Designing a minibinder against Ribonuclease P protein component 2

This site on Ribonuclease P protein component 2 poses a problem of mixed chemistry. Tryptophan rings, leucines and a methionine lie among asparagines, positively charged side chains and exposed backbone. A binder has to cover nonpolar surface while accommodating polar groups that would otherwise bond to water.

Target sequence: MKRKIRRERQRYILFKIIRDTSSSFSKNEFLNILWKTIWTYYGMKTANKIGLWLIDFNLEKNYGIIRCTHQTKEVMISALSLIRSIDKRRIIFSPIKTSGTIKKLKELIFKNKIKE

Starting binder, 64 residues: SEEETDALQKAYSLIFRIMEKYPGASKEQIYAEFLKEVKRTDPENLAILLKAHVEAMKVVARAQ

Modelled complex:
């Protein structure tokens, strides 16, 4: 028991990907630009605390789900919003909803698919 | 690939944990601590995690 002092609460952020259909990029390119953004603008302590983990990434349907800690939720929202391109490909990541569970975000994705 | 993406995510997480534990550590020191931790906790994935380390450190170094 002596190794763990407390648990970090997790948050999940659903975001839209807004891009030209000819503009494609990989999960790794996304992770690299997102980590670069967090590291550059918020520094080392924030980068260590953010608990960043890519849960889902779908370029066909233009959405993703990213994990962060509760305390860094606003940092993650800001970092996503700061990205305007990857290698001159104009790409915008628009945060839509945060949740304590992935399930709630997946339900929202399903509803948007049905509304087509 | 999914394995490469998973390794990259693990590499970033470990790199920043090392940097917090050892403020001011050089790239060489970060690599040494990374290697030590992977050998201890996940030796079966050493090769893919070291490849991921190199990729992630390009990003971390450029932001400096």
């Amino acid at each position: 028991m002596k190794r763990k002092i407390r648990r970090e609460r997790q948050r999940y952020i659903l975001f839209k990907i807004i891009r030209d259909t000819s503009s494609s990029f990989s999960k790794n390119e996304f992770l690299n630009i997102l980590w670069k953004t967090i590291w550059t603008y918020y520094g080392m302590k924030t980068a260590n605390k953010i608990g960043l983990w890519l849960i889902d990434f779908n370029l066909e349907k233009n959405y993703g789900i990213i994990r962060c800690t509760h305390q860094t939720k606003e940092v993650m929202i800001s970092a996503l919003s700061l990205i305007r391109s990857i290698d001159k490909r104009r790409i915008i990541f628009s945060p839509i909803k945060t949740s304590g569970t992935i399930k709630k975000l997946k339900e929202l994705i399903f509803k948007n698919k049905i509304k087509e | 690939s999914e394995e490469e993406t998973d390794a990259l995510q693990k590499a970033y997480s470990l790199i920043f944990r090392i940097m917090e534990k050892y403020p001011g550590a050089s790239k060489e020191q970060i690599y040494a601590e990374f290697l030590k931790e992977v050998k201890r906790t996940d030796p079966e994935n050493l090769a893919i995690l070291l490849k991921a380390h190199v990729e992630a450190m390009k990003v971390v170094a450029r932001a400096q």

The binder meets the target with helices 1 and 3. Each mutant is compared with the baseline, the best design up to that point. All structures and binding effects here are computational predictions, with no laboratory measurement behind them.

1. Binding after E20->L is predicted to be about the same. In helix 1, the binder's E20 lies against target N48 and hydrogen bonds to it. Leucine gives up that bond, stays beside N48 and reaches target M44, while the binder's F16 and R17 lose their contacts with N48. The new nonpolar contact may offset the losses. The starting design remains the baseline.

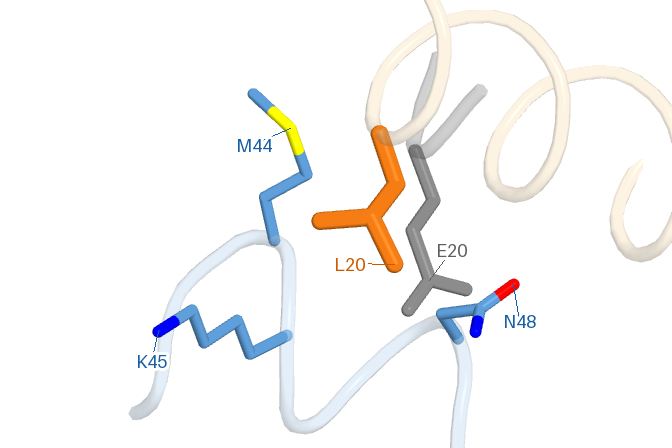
E20->L beside target M44, K45 and N48, with the old side chain in gray, the new one in orange and target residues in blue. Here and below, any dashes link polar atoms that lie close in one sampled model; the discussion ignores those that don't recur across predictions.

2. The mutant with Y12->F and Q64->R shows far poorer predicted binding. In the baseline, Y12 of helix 1 rests against target W35 and hydrogen bonds to target N32, while the binder's terminal Q64 has no lasting contact. The mutant cannot be placed reliably on the target. Removal of the tyrosine hydroxyl is a plausible cause, but the added arginine may also contribute. Neither substitution is kept.

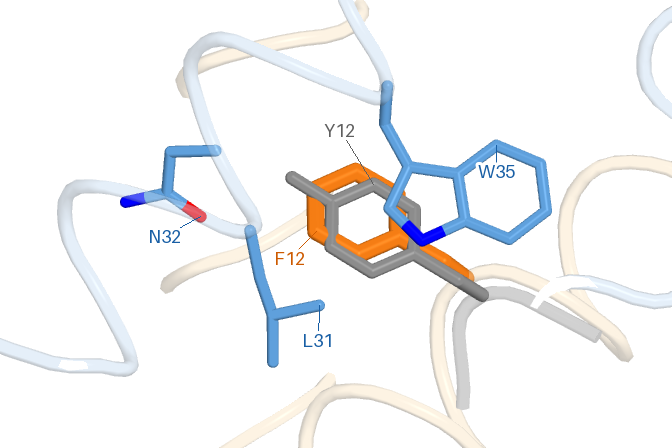
Y12->F with target L31, N32 and W35.

3. Once V60->Y is made, the modelled interaction is undermined. V60, in binder helix 3, sits against target W39 and hydrogen bonds to it through its own backbone. Tyrosine still touches W39 and extends to target M44, but the bond disappears and the binder's M19 parts from W39. The large ring probably disturbs the fit around this tryptophan, and valine stays.

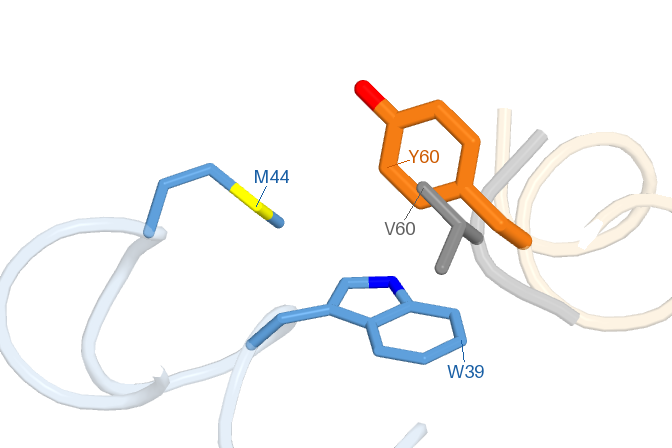
V60->Y with target W39 and M44.

4. The pair T5->V and S13->Q is predicted to bind more tightly than the baseline. Both lie in helix 1. Valine keeps threonine's contact with target K27 but gives up its hydrogen bond to target N28. Serine has no steady partner, whereas the longer glutamine lies against target W53 and hydrogen bonds to the backbone of target L52. That extra reach is a likely explanation, although the substitutions are not tested separately. Both enter the baseline.

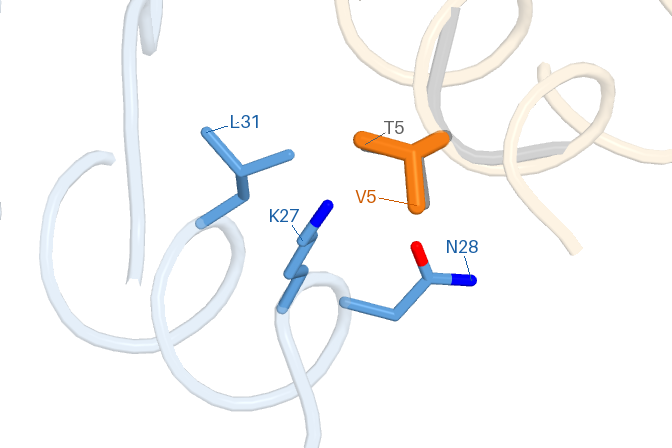
T5->V with target K27, N28 and L31.

5. The computed effect of F16->E is highly unfavorable for binding. The binder's F16 projects from helix 1 among target W35, W39, A47 and N48. With glutamate there, no dependable bound arrangement emerges. A carboxylate is costly to remove from water, and this largely nonpolar patch presumably offers little in return. F16 is retained.

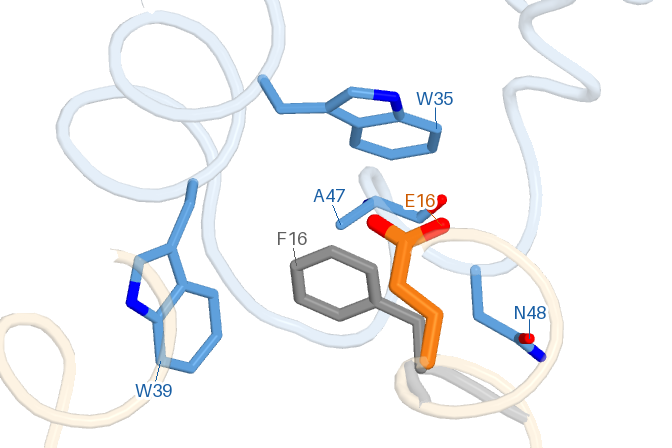
F16->E laid onto the baseline pose, with target W35, W39, A47 and N48.

6. Binding after L8->F is predicted to be much weaker. L8, in binder helix 1, fits against target N28 and L31, and phenylalanine touches N32 as well. Helix 3, however, loses the E55 hydrogen bond to target N32, the V59 contact with target K36 and the V60 backbone bond to target W39. The ring may wedge that helix away, at a cost that new contacts with target M44 and K45 do not repay. Leucine stays.

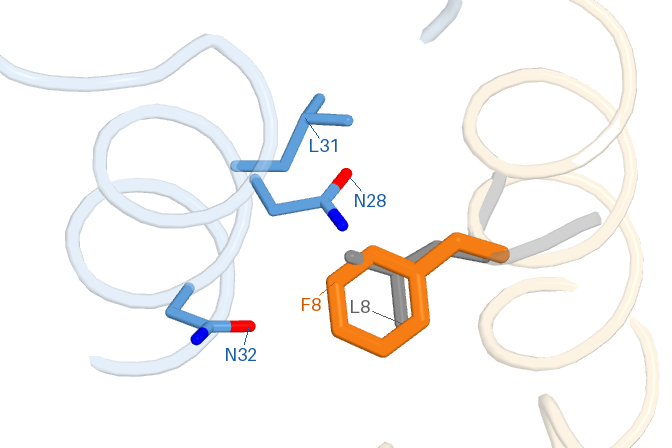
L8->F with target N28, L31 and N32.

7. The mutant with Y12->L and R17->Y shows far poorer computed binding. In the baseline, Y12 engages target N32 and W35, and the backbone of R17, further along helix 1, bonds to target N48. The mutant's placement is too uncertain to assign contacts. Leucine lacks both the ring and the hydroxyl of tyrosine, which could explain the loss, although the effect of the new Y17 is unresolved. The baseline is unchanged.

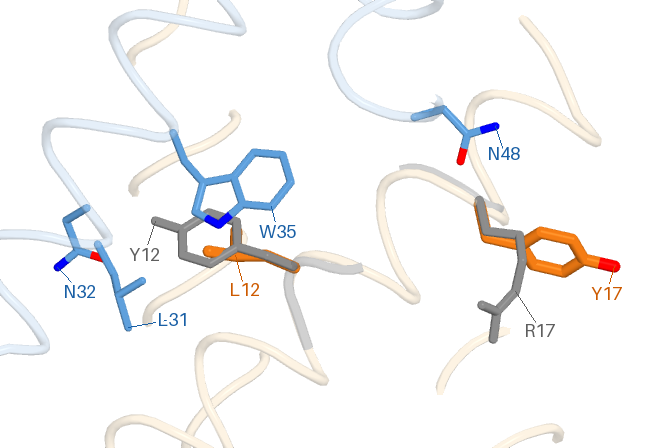
Y12->L and R17->Y laid onto the baseline pose, with target L31, N32, W35 and N48.

8. Once E55->D is made, the predicted interaction weakens. E55 reaches from binder helix 3 to hydrogen bond with target N32. Aspartate has the same charge but is a methylene shorter and finds no steady partner. Among other shifts, the binder's M19 leaves target M44, and its V60 no longer nestles against target W39. Reach appears to matter here, and glutamate is kept.

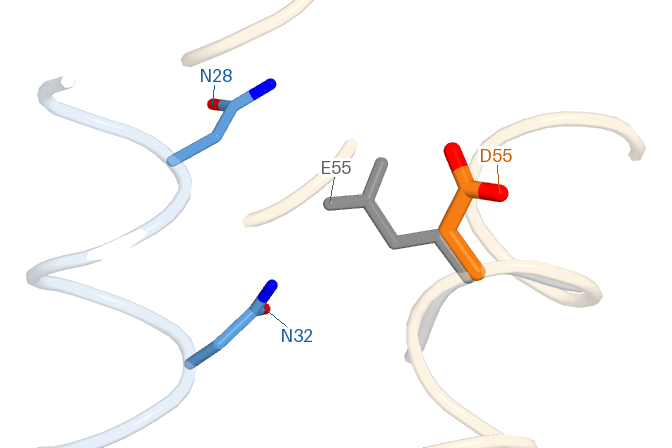
E55->D with target N28 and N32.

9. The E20->A mutant is expected to bind more tightly than the baseline. Alanine remains against target N48 without glutamate's hydrogen bond, and no new contact accounts for the gain. Since leucine is also tolerated, that bond may barely repay the cost of partly burying a charge. Alanine could avoid this cost without the bulk that seems to unsettle leucine's neighbors. A20 joins the baseline.

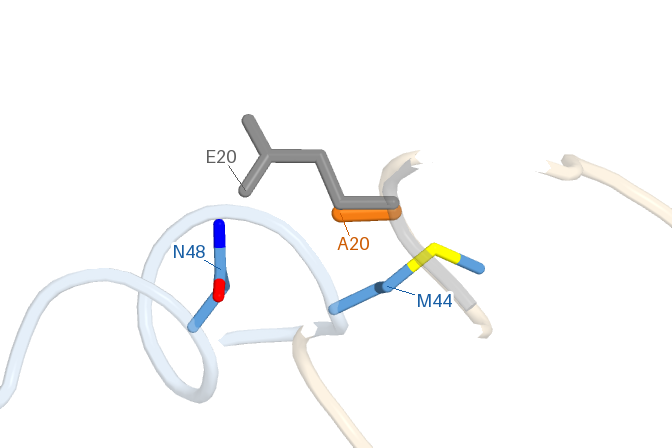
E20->A with target M44 and N48.

10. The modelled effect of V5->L with Q13->S is strongly unfavorable. Leucine touches target K27 just as valine does, but serine loses glutamine's bond to the target L52 backbone and its contact with target W53. This agrees with mutant 4 in suggesting a role for Q13, although binder position 5 changes in both cases and may share responsibility. V5 and Q13 remain.

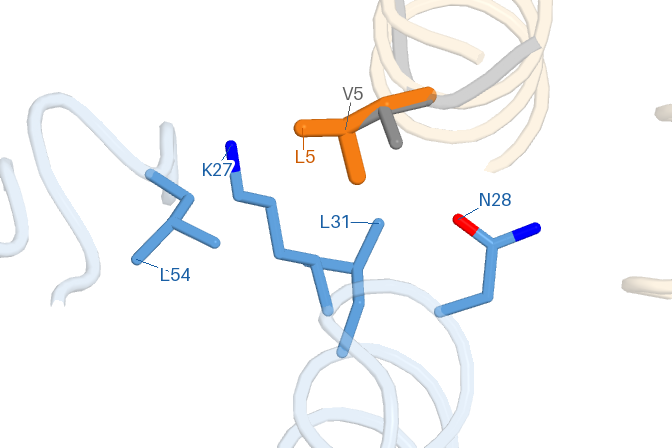
V5->L with target K27, N28, L31 and L54.

11. Binding after K10->Y and F16->Y is predicted to be much weaker. At position 10 of helix 1, either side chain touches target W53. The binder's Y16 stays against target W35, W39 and A47 but loses N48, and the backbone bond from binder V60 to W39 also goes. An added hydroxyl may sit poorly in this nonpolar patch, though the pairing prevents a firm assignment. Neither is carried forward.

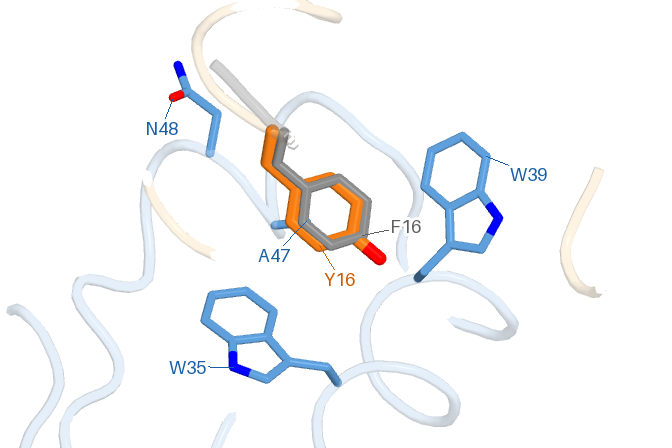
F16->Y with target W35, W39, A47 and N48.

12. The mutant with Q13->R and F16->L shows far poorer modelled binding. Arginine retains contact with target W53, but drops the bond to the target L52 backbone and brings its positive charge near target R67. Leucine meets target W35, W39 and A47 but no longer N48. Charge repulsion and a less well filled patch could both contribute. The baseline stands.

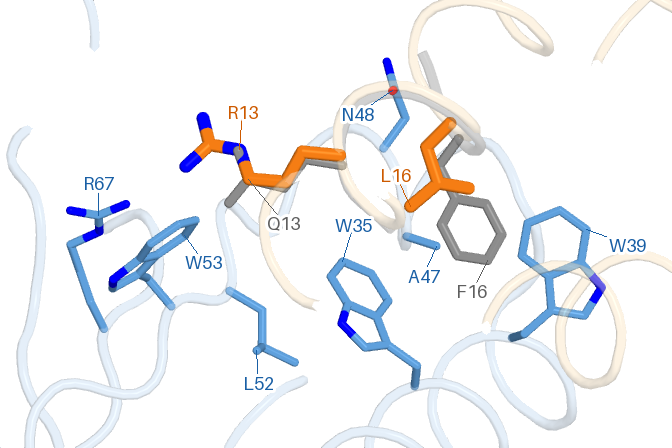
F16->L and Q13->R with target W35, W39, A47, N48, L52, W53 and R67.

13. Once M19->A and A63->R are made, the computed interaction is undermined. In the baseline, M19 of helix 1 spans target W39 and M44, while A63 of helix 3 also touches W39. The new alanine reaches only M44, and the arginine settles on nothing. The binder's Y12 and E55 also lose their hydrogen bonds to target N32, so uncovering W39 may come with a wider shift in the interface. Both substitutions are dropped.

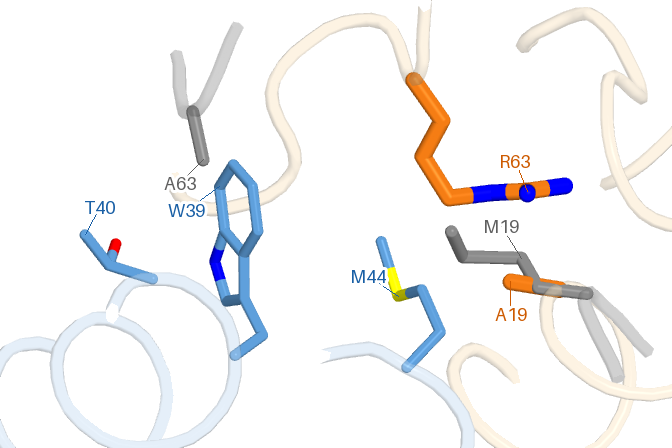
M19->A and A63->R with target W39, T40 and M44.

14. The pair E4->Y and V59->I is about level with the baseline in predicted binding. Early in binder helix 1, E4 only grazes target N28, while tyrosine makes fuller contact. In helix 3, isoleucine meets target N32 and K36 as valine does. The extra bulk seems to be accommodated without benefit, and neither substitution is adopted.

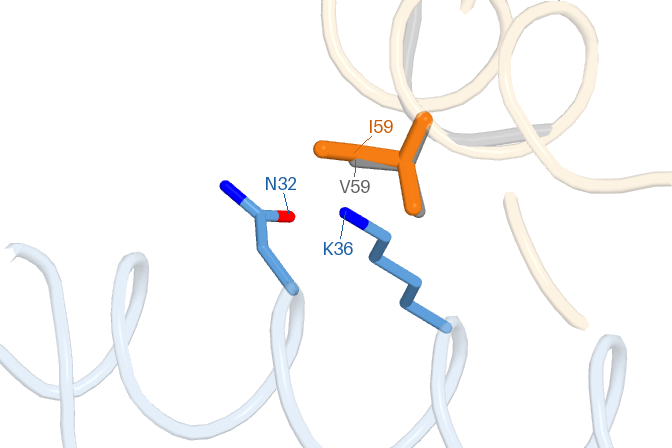
V59->I with target N32 and K36.

15. The predicted effect of L8->Q with V60->S is highly unfavorable. Glutamine keeps leucine's contacts and adds hydrogen bonds to target N32 and to the side chain and backbone of target N28. Serine scarcely reaches target W39, and a salt bridge between binder E2 and target K27 is lost. New hydrogen bonds often just replace bonds to water, so they may not compensate for the nonpolar surface removed at both positions. The baseline is retained.

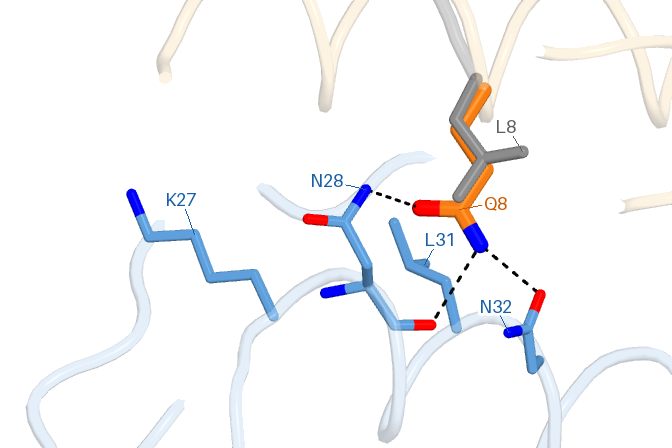
L8->Q with target K27, N28, L31 and N32.

16. Binding after V60->L and R62->E is predicted to be stronger. Leucine preserves both the contact with target W39 and the backbone bond to it. Nearby in binder helix 3, R62 has no steady partner, whereas glutamate forms a salt bridge with target K36, which the binder's A63 now also touches. Complementary charge and a better aliphatic fit are both plausible contributors. The two substitutions enter the baseline together.

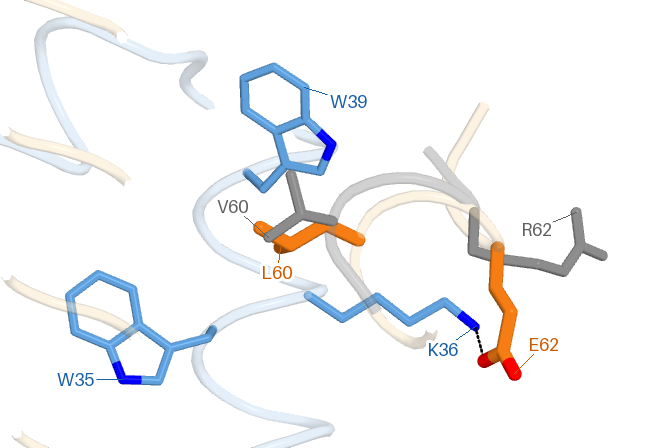
V60->L and R62->E with target W35, K36 and W39.

17. The Q9->N mutant shows essentially unchanged predicted binding. Q9, in binder helix 1, contacts target L31, W53 and L54 and bonds to the L54 backbone. The shorter asparagine keeps L31 and bonds instead to target W35 and the L52 backbone. One set of amide partners seems to substitute for another, even though binder L60 loses its backbone bond to target W39. Glutamine stays.

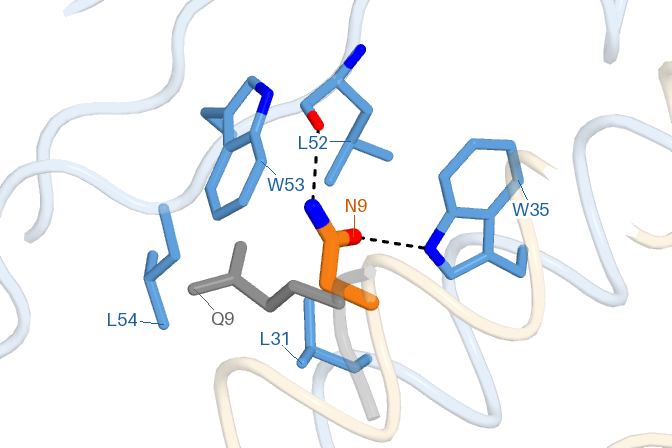
Q9->N with target L31, W35, L52, W53 and L54.

18. Once V5->G is made, the modelled interaction weakens. Valine rests against target K27, whereas glycine only brushes K27, N28 and L31. The binder's D6 gains a salt bridge to K27, but this apparently cannot make up for the missing side chain. Glycine's flexibility may also loosen helix 1. Valine is kept.

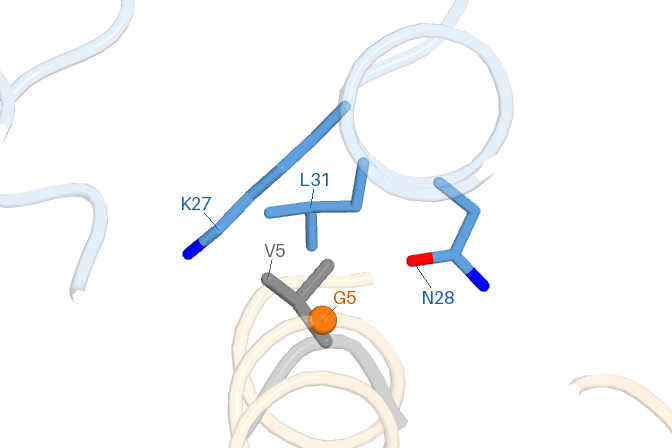
V5->G with target K27, N28 and L31.

The best design overall is mutant 16, which carries T5->V, S13->Q, E20->A, V60->L and R62->E. It is predicted to bind far better than the starting design, and its interface is modelled with confidence.

Final sequence: SEEEVDALQKAYQLIFRIMAKYPGASKEQIYAEFLKEVKRTDPENLAILLKAHVEAMKVLAEAQ

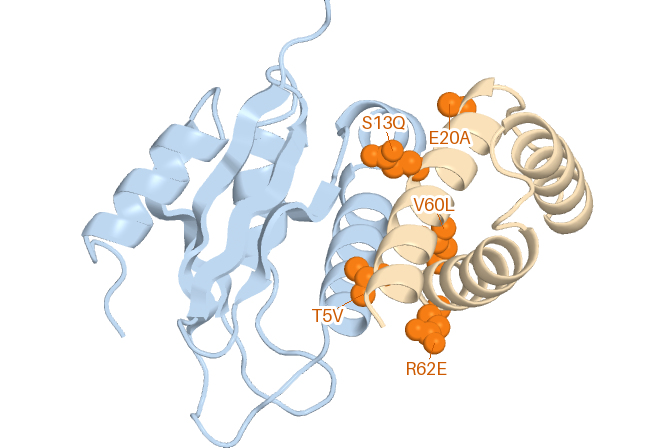
The whole final complex, with the target in pale blue, the binder in pale orange and the side chains that differ from the start as orange spheres.

Along binder helix 1, the predictions favor phenylalanine at position 16 against target W35 and W39, and tyrosine at 12 linking target W35 and N32. They favor neutral amides at 9 and 13, within reach of the target backbone around L52 and L54. Leucine at 8, valine at 5, methionine at 19 and a small alanine at 20 complete this face. Along helix 3, they favor glutamate at 55 for target N32, valine or isoleucine at 59, leucine at 60 for target W39, and glutamate at 62 with alanine at 63 for target K36. Several of these preferences, notably at 12, 13, 19, 62 and 63 and for leucine at 60, rest on paired substitutions and are less certain.

The predictions argue against a carboxylate at binder position 16, aromatic bulk at 8 or 60, a shortened acid at 55 and glycine at 5. More tentatively, they disfavor tyrosine or leucine at 16, positive charge near target R67, and polar replacements at 8 and 60. Overall, they favor closely fitted nonpolar side chains around the target's tryptophans, bordered by polar groups long enough to reach their partners.